Biochemist: Which surface does this nanobody cover on PduA, the bacterial propanediol utilization protein?

The target is: MSDVSELRGSALGFVETQGKTAATLAADAMVKAANVRLVTMQQPGGGIITVIVRGDVGAVKAAVDAGEAAAKVVGKVRSAHVIPRPHDDVEDLLERPPVR

The starting binder is: EVQLVESGGGVVQPGGSLRLSCAASGFTFSEYAMYWYRQAAGIERELIAYIIGDTFTLYVDSVKGRFTISRDNSENTMYLQMNSLRAEDTGLYYCARDEYPLDSDSTEPGDYLHWGQGTLVTVSS

This is the structural model for those sequences.
Amino acid sequence: MSDVSELRGSALGFVETQGKTAATLAADAMVKAANVRLVTMQQPGGGIITVIVRGDVGAVKAAVDAGEAAAKVVGKVRSAHVIPRPHDDVEDLLERPPVR
Amino acid sequence: EVQLVESGGGVVQPGGSLRLSCAASGFTFSEYAMYWYRQAAGIERELIAYIIGDTFTLYVDSVKGRFTISRDNSENTMYLQMNSLRAEDTGLYYCARDEYPLDSDSTEPGDYLHWGQGTLVTVSS
């Protein structure tokens, strides 16, 4: 199954929140609002949680807007961004193969 | 004029630590994703760490758990904390800035990174 390679070339969207509740609501809203795939939720510390999605640029923009709006109801959004076409070197890091 | 100036390189024994700095000027630092690359002799430059915003980071597998990228937007400076250094970490370390700021309208890959001049890290063996 090559699902990870199907994300290459698609937009990357992220919503960075303060607090787990805001991040959970953001993630839920993002995947319900548009045809995007939740890639990961990073927790770098300090109560910061970042929700990452990928999909077509229009879908990702819609998802990020929805996620930001949902998170703001219950908490603080530190940042929300869309990268329409990540650099190829970044794609290589995102597409790390799962096989040995 | 965009300027990126790396510092903090030096000679260290295996298992040692170094902290690299990348001082940025000539642009709104907080609006850009930032990169650390390294280049060993005879090898193409390799992306080793990437940072978006305050906290989203990616690492190549060979440095995960040993290296930490961070940034301080109030000081216009990005950092690379390198722990548990190995002989294979020897090389020139470059910081780089994305071609386009975050949320740009461009759908083309930003192929033309802005580069610093590099700082040399030597891990003696």

Structural biologist: It covers strands bearing the target's Phe14, Glu16 and His81, nearby loops, and a helical patch around Val90 and Leu93. Numbering is sequential along each chain, with no antibody scheme. All structures and outcomes here are computed, and none is a laboratory measurement. Each candidate is compared with the reference, meaning the best design so far.

Biochemist: Are arginine in place of Tyr50 and phenylalanine in place of Tyr59 bad news for binding?

Structural biologist: Yes, predicted binding suffers badly. Tyr50 rests against target Val90, while Tyr59 only grazes target Leu93. The candidate cannot be placed reliably, so its contacts are unknown, but a charge may be costly beside that hydrophobic patch.

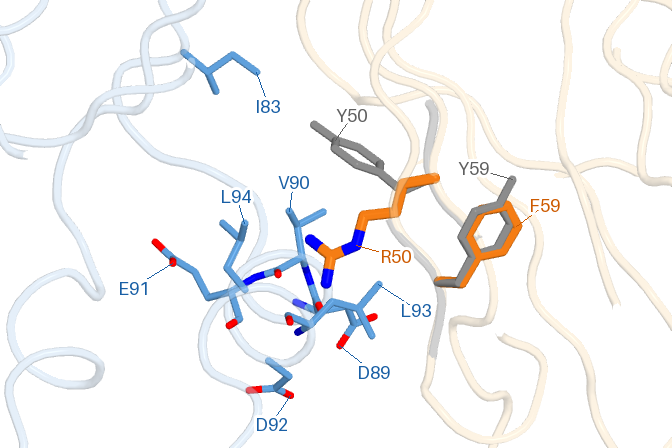
Arginine in place of Tyr50 and phenylalanine in place of Tyr59, overlaid on the reference pose near target Val90 and Leu93, with old side chains gray, new ones orange and target residues blue. Each close-up shows one of several predicted models, with close polar atoms joined by dashes; some don't hold up in repeat predictions, and the text doesn't count them.

Biochemist: Would glutamate in place of Asp54 and valine in place of Thr55 be a gain or a loss?

Structural biologist: Neither, by prediction. Glu54 forms a salt bridge with target Arg78. Val55 adds contact with target Pro44 but lacks threonine's hydrogen bond to target Glu16, so the effects may cancel.

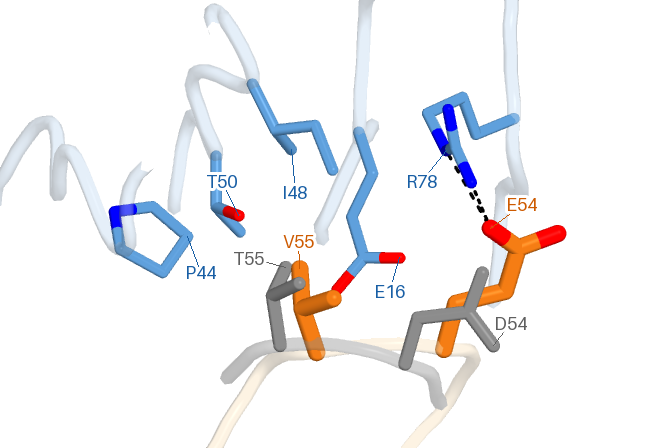
Valine in place of Thr55 and glutamate in place of Asp54, near target Glu16, Pro44 and Arg78.

Biochemist: What would you expect from methionine in place of Phe56 and asparagine in place of Asp103?

Structural biologist: Expect weaker binding. Met56 keeps the ring's partners, target Gln42 and Ile52, and touches others. Asn103 still bonds to target Val82 but loses its hydrogen bond and packing with target His81, which may be the cost.

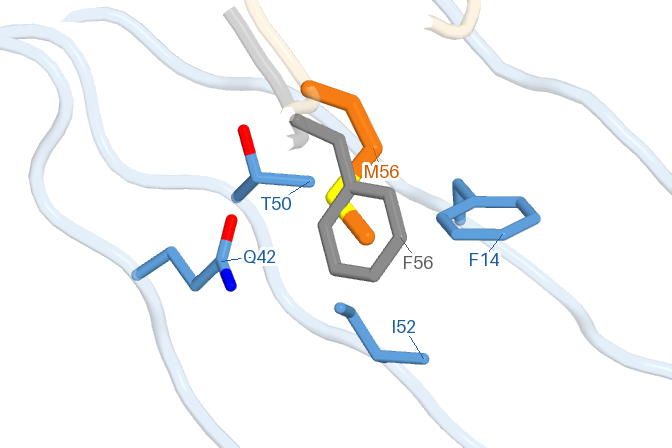
Methionine in place of Phe56, near target Phe14, Gln42, Thr50 and Ile52.

Biochemist: Do arginine in place of Phe56 and tyrosine in place of Leu102 spell trouble?

Structural biologist: Yes, predicted binding falls sharply, with no dependable pose. In the reference, Phe56 lies against target Ile52 and Leu102 against target Ile83. More polar replacements may suit those greasy partners poorly.

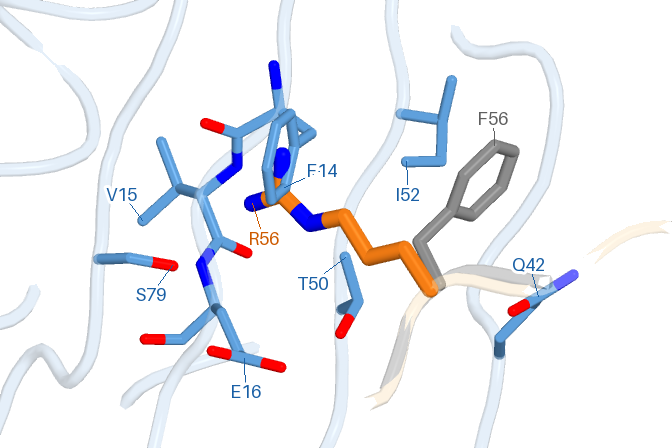
Arginine in place of Phe56, overlaid on the reference pose near target Phe14, Gln42 and Ile52.

Biochemist: Is proline in place of Gly110, with histidine in place of Asp111, a gain or a loss?

Structural biologist: A predicted gain, and this becomes the reference. Pro110 settles against target His87, which glycine only brushes. His111 has no steady partner, but the negative charge near target Asp88 is gone. Better packing, a stiffer loop or less repulsion could each contribute.

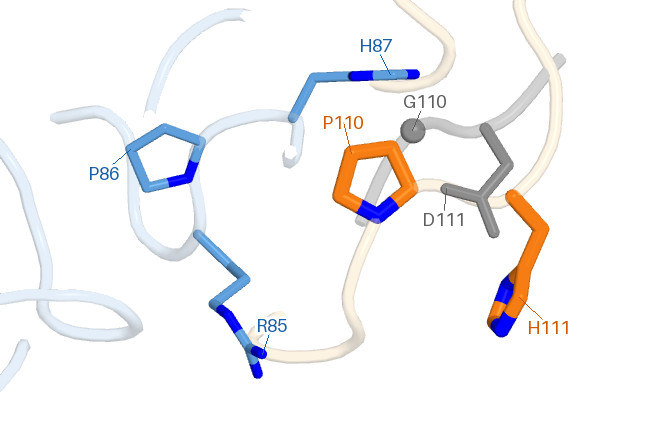
Proline in place of Gly110 and histidine in place of Asp111, near target Arg85 and His87.

Biochemist: What should I expect from leucine in place of the binder's Ile52 and proline in place of Thr107?

Structural biologist: Expect roughly unchanged binding. Leucine covers target Phe14 and Ile83 as isoleucine does. Pro107 trades target Val57 for Pro84, and binder His111 replaces Pro110 against target His87, so contacts mostly shuffle.

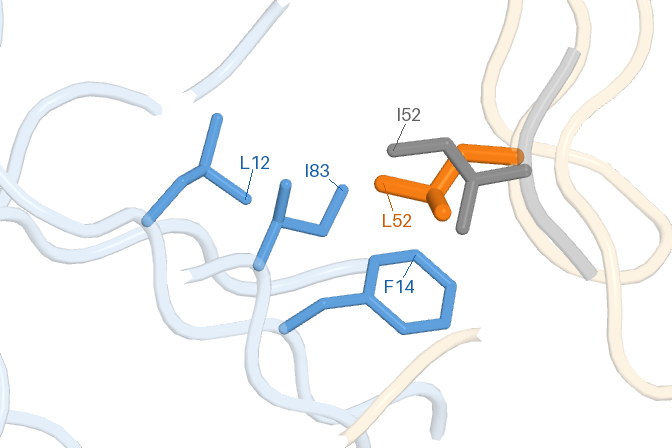
Leucine in place of binder Ile52, near target Leu12, Phe14 and Ile83.

Biochemist: Are glutamate in place of Asp54, glutamate in place of Tyr100 and aspartate in place of Ser106 bad news?

Structural biologist: No, the prediction is neutral. Either acid at 54 pairs with target Arg78 in this background, and positions 100 and 106 hardly engage the target before or after.

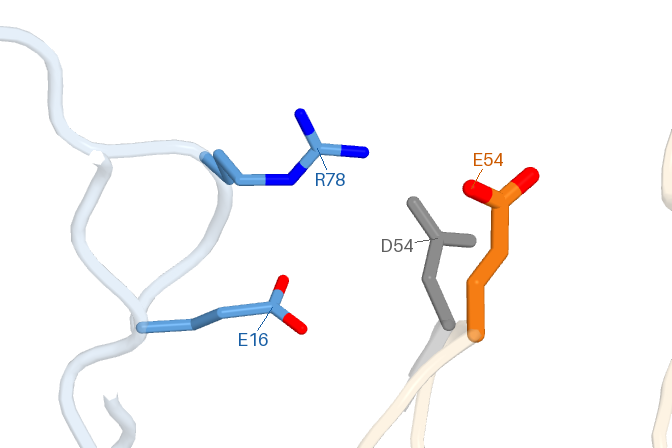
Glutamate in place of Asp54, near target Glu16 and Arg78.

Biochemist: Would glutamate in place of Asp54 help or hurt alongside arginine in place of Thr55?

Structural biologist: Neither, as modelled. Glu54 adds packing against target Arg78, and Arg55 reaches the backbone of target Gly45. However, threonine's side-chain bond to target Glu16 gives way to a backbone one, perhaps offsetting those additions.

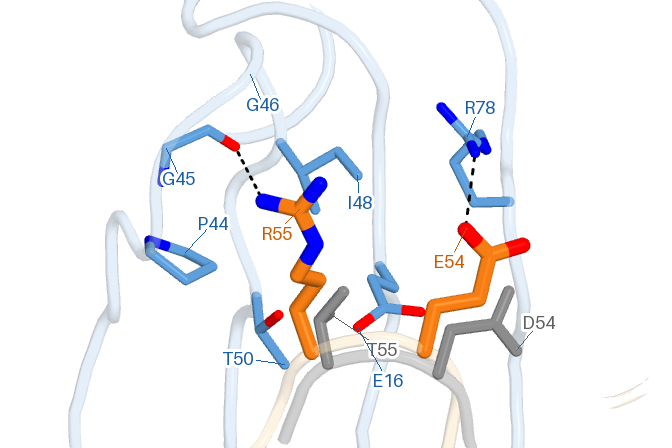
Arginine in place of Thr55 and glutamate in place of Asp54, near target Glu16, Gly45 and Arg78.

Biochemist: What do you expect with tyrosine in place of Leu58 and aspartate in place of Ser104?

Structural biologist: Expect much weaker binding. Leu58 nestles against target Leu93 and Leu94, where a larger, more polar ring may not fit. Ser104 only skims target Lys61 and Pro84. Without a trustworthy new pose, the cause stays open.

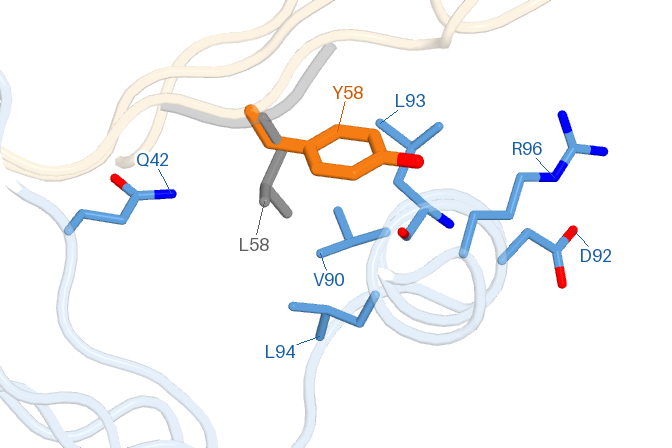
Tyrosine in place of Leu58, overlaid on the reference pose near target Leu93 and Leu94.

Biochemist: Does binding suffer with leucine in place of Tyr35 and tryptophan in place of Leu102?

Structural biologist: No, it is predicted to hold about level. Leu35 loses target His87 and most contact with Val90. Trp102 exchanges target Ile83 for Phe14 and hydrogen-bonds to target His81, possibly compensating.

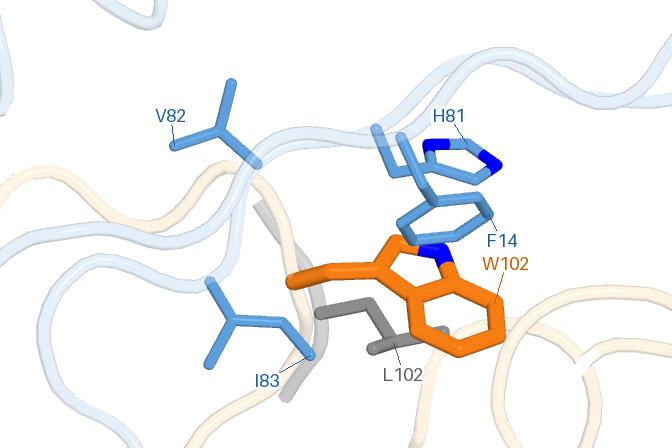
Tryptophan in place of Leu102, near target Phe14, His81 and Ile83.

Biochemist: Gain or loss for arginine in place of Leu102 and phenylalanine in place of Leu113?

Structural biologist: A predicted loss. Phe113 keeps contact with target His87. Arg102 bonds to target His81 but leaves Ile83, while binder Asp103 loses its hold on His81 and binder Tyr35 loses His87. Arginine may be disrupting its neighbor while sacrificing hydrophobic contact.

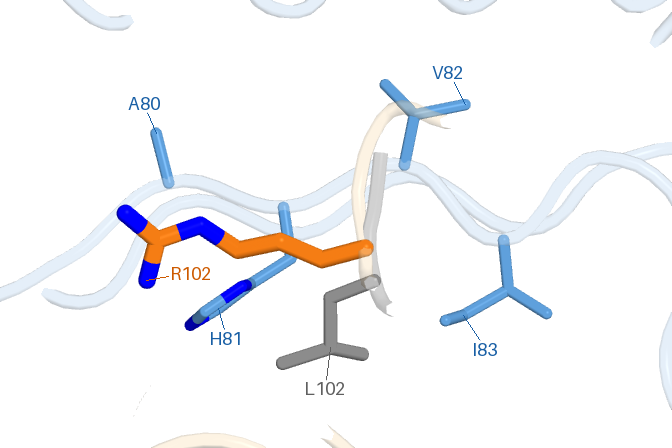
Arginine in place of Leu102, near target His81 and Ile83.

Biochemist: What would you expect from alanine in place of binder Ile52, arginine in place of Thr55 and aspartate in place of Ser106?

Structural biologist: Expect stronger binding, and all three enter the reference. Ala52 keeps target Phe14 but releases Ile83, and binder Phe56 now reaches target Leu12. Arg55 bonds through its backbone to target Glu16, though its charge sits near target Arg78, and Asp106 has no stable contact. The smaller alanine may let the loop settle better, but it is never tested alone.

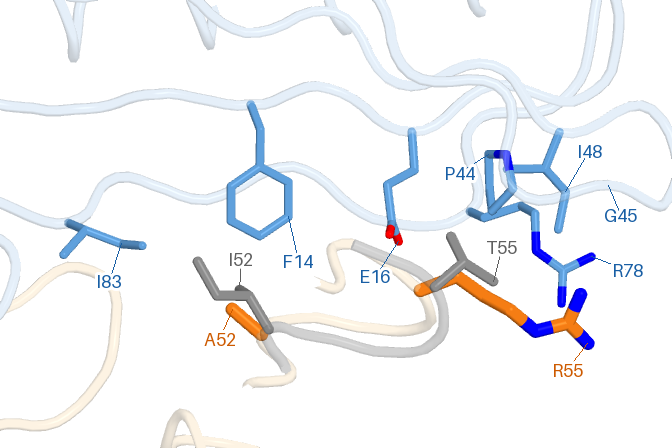
Arginine in place of Thr55 and alanine in place of binder Ile52, near target Phe14, Glu16 and Ile48.

Biochemist: Are alanine in place of Thr57 and arginine in place of Tyr59 bad news?

Structural biologist: Yes, predicted binding drops steeply. Thr57 makes a backbone hydrogen bond with target Gln42, and Tyr59 brushes target Leu93. No credible pose emerges, and those contacts alone don't explain so large a loss.

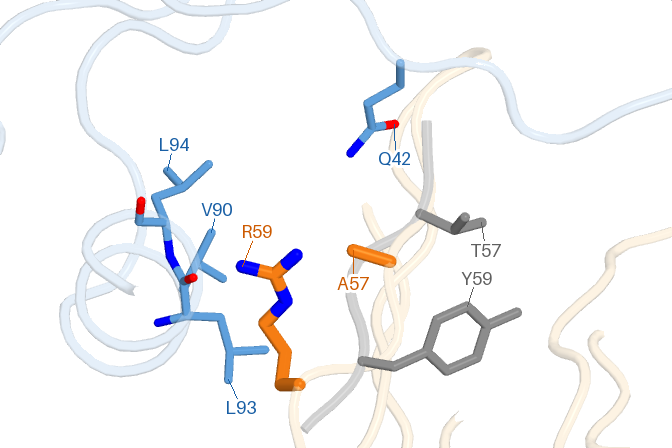
Arginine in place of Tyr59 and alanine in place of Thr57, overlaid on the reference pose near target Gln42 and Leu93.

Biochemist: Would serine in place of Asp54 and phenylalanine in place of Arg55 be a gain or a loss?

Structural biologist: Neither is predicted. Serine gives up the salt bridge to target Arg78 but removes a like charge beside target Glu16. Phe55 spreads over both residues and target Pro44, which may balance the trade.

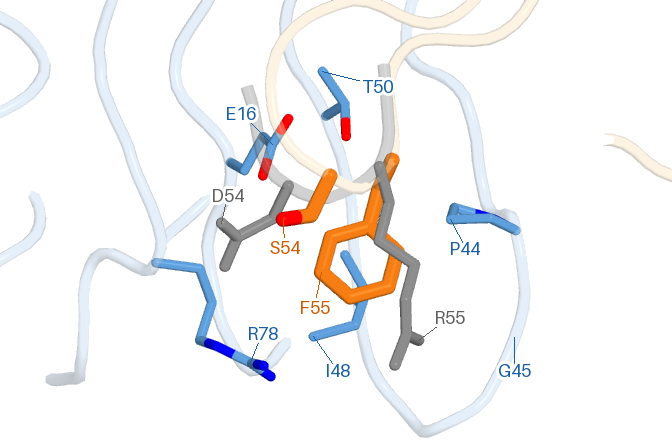
Phenylalanine in place of Arg55 and serine in place of Asp54, near target Glu16, Pro44 and Arg78.

Biochemist: What should happen with leucine in place of Tyr50 and histidine in place of Thr57?

Structural biologist: Expect far weaker binding. Leu50 keeps target Val90 and adds Leu93, but His57 loses the backbone bond to target Gln42. Binder Phe56 also leaves Gln42, and binder Asp61 loses its salt bridge with target Arg96, suggesting a wider shift.

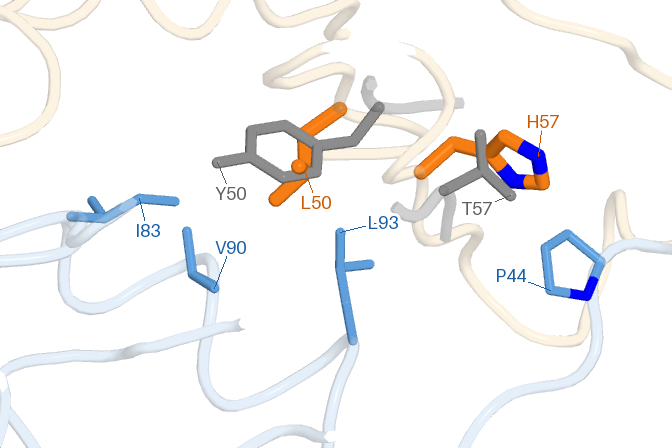
Leucine in place of Tyr50 and histidine in place of Thr57, near target Pro44, Val90 and Leu93.

Biochemist: Do alanine in place of Arg55 and tyrosine in place of Phe56 harm binding?

Structural biologist: No, computed binding is about the same. Tyr56 retains all of phenylalanine's contacts. Ala55 loses target Ile48 but keeps its backbone bond to target Glu16. The bridge from binder Asp61 to target Arg96 disappears here too, so it seems dispensable.

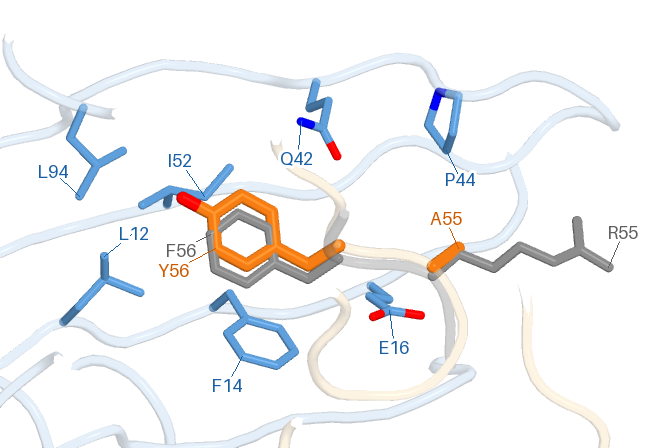
Tyrosine in place of Phe56 and alanine in place of Arg55, near target Leu12, Phe14 and Glu16.

Biochemist: Do we gain or lose with threonine in place of Arg55 and asparagine in place of Asp103?

Structural biologist: We lose, by prediction. Thr55 regains its side-chain bond to target Glu16. Asn103 still hydrogen-bonds to target His81 but no longer packs against it. Since position 55 tolerates varied residues, suspicion falls on the asparagine.

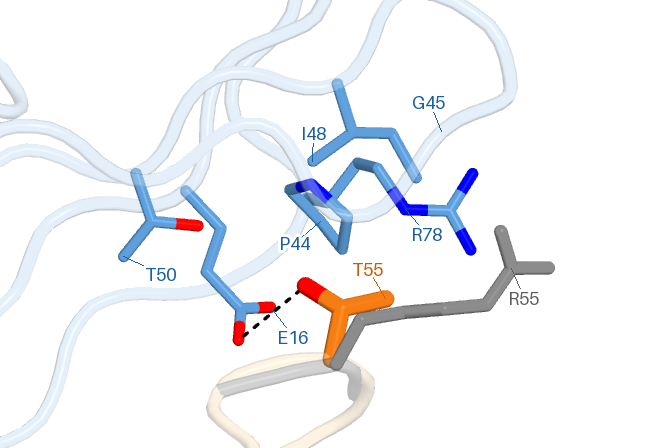
Threonine in place of Arg55, near target Glu16, Pro44 and Ile48.

Biochemist: What would you expect from glutamate in place of Asp54 and glutamate in place of Tyr112?

Structural biologist: Expect stronger binding, making this the reference. The longer Glu54 keeps the salt bridge to target Arg78, packs against it, and no longer puts its charge close to target Glu16. Binder Arg55 gains a bond to target Gly45. Yet glutamate at 54 appears in earlier neutral candidates, so the background or Glu112 may matter, although position 112 has no steady contact either way.

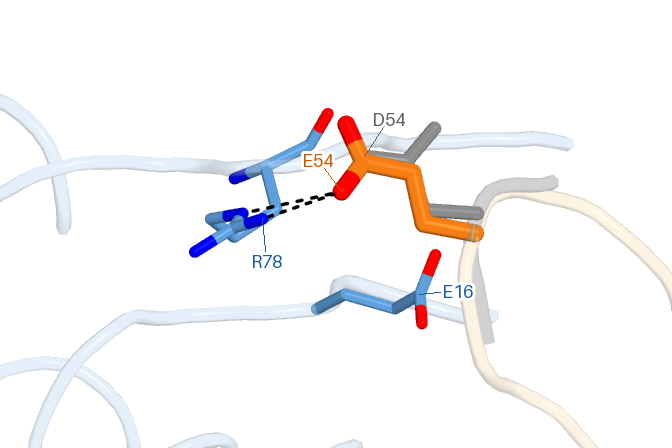
Glutamate in place of Asp54, beside target Glu16 and Arg78.

Biochemist: Are phenylalanine in place of Tyr59, asparagine in place of Asp103 and aspartate in place of Ser104 bad news?

Structural biologist: Yes, predicted binding suffers greatly. Asn103 again loses packing against target His81, while positions 59 and 104 still only graze the target. These small contact changes don't account for the size of the drop.

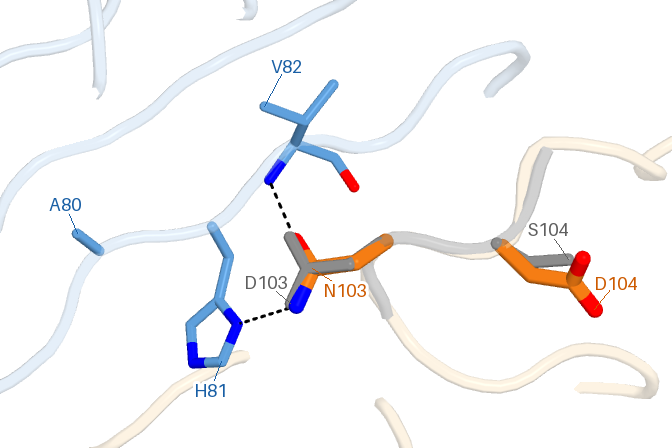
Asparagine in place of Asp103 and aspartate in place of Ser104, near target His81 and Val82.

Biochemist: Which design is best overall?

Structural biologist: The one carrying Ala52, Glu54, Arg55, Asp106, Pro110, His111 and Glu112. It is predicted to bind far better than the start, with a confidently modelled interface.

Its sequence is: EVQLVESGGGVVQPGGSLRLSCAASGFTFSEYAMYWYRQAAGIERELIAYIAGERFTLYVDSVKGRFTISRDNSENTMYLQMNSLRAEDTGLYYCARDEYPLDSDDTEPPHELHWGQGTLVTVSS

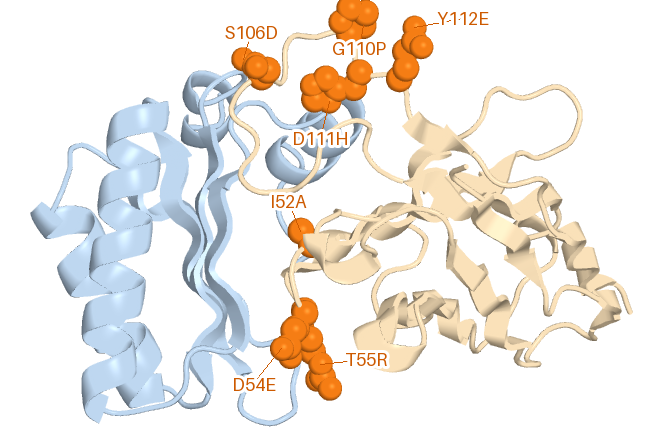
The final complex, with the target pale blue, the binder pale orange and side chains that differ from the start as orange spheres.

Biochemist: So what does this target want from a binder?

Structural biologist: The predictions favor hydrophobic cover on two patches. Binder Leu47, Tyr50 and Leu58 meet the target's helical Val90, Leu93 and Leu94. On the strands, they favor phenylalanine or tyrosine at binder position 56, with room for a small residue at 52, and leucine or possibly tryptophan at 102.

Around those patches, they favor binder Asp103 against target His81 and Val82, Glu54 reaching target Arg78, and Thr57 keeping its backbone bond to target Gln42. Near target His87 and Asp88, they prefer proline at binder position 110 together with removal of the acid at 111. Position 55 is permissive, probably because its backbone can bond to target Glu16.

They argue against arginine at 50, 56 or 102, asparagine at 103, tyrosine at 58, aspartate at 104, and replacing Tyr50, Thr57 or Tyr59. Every mutation comes in a combination, so each of these preferences remains an inference.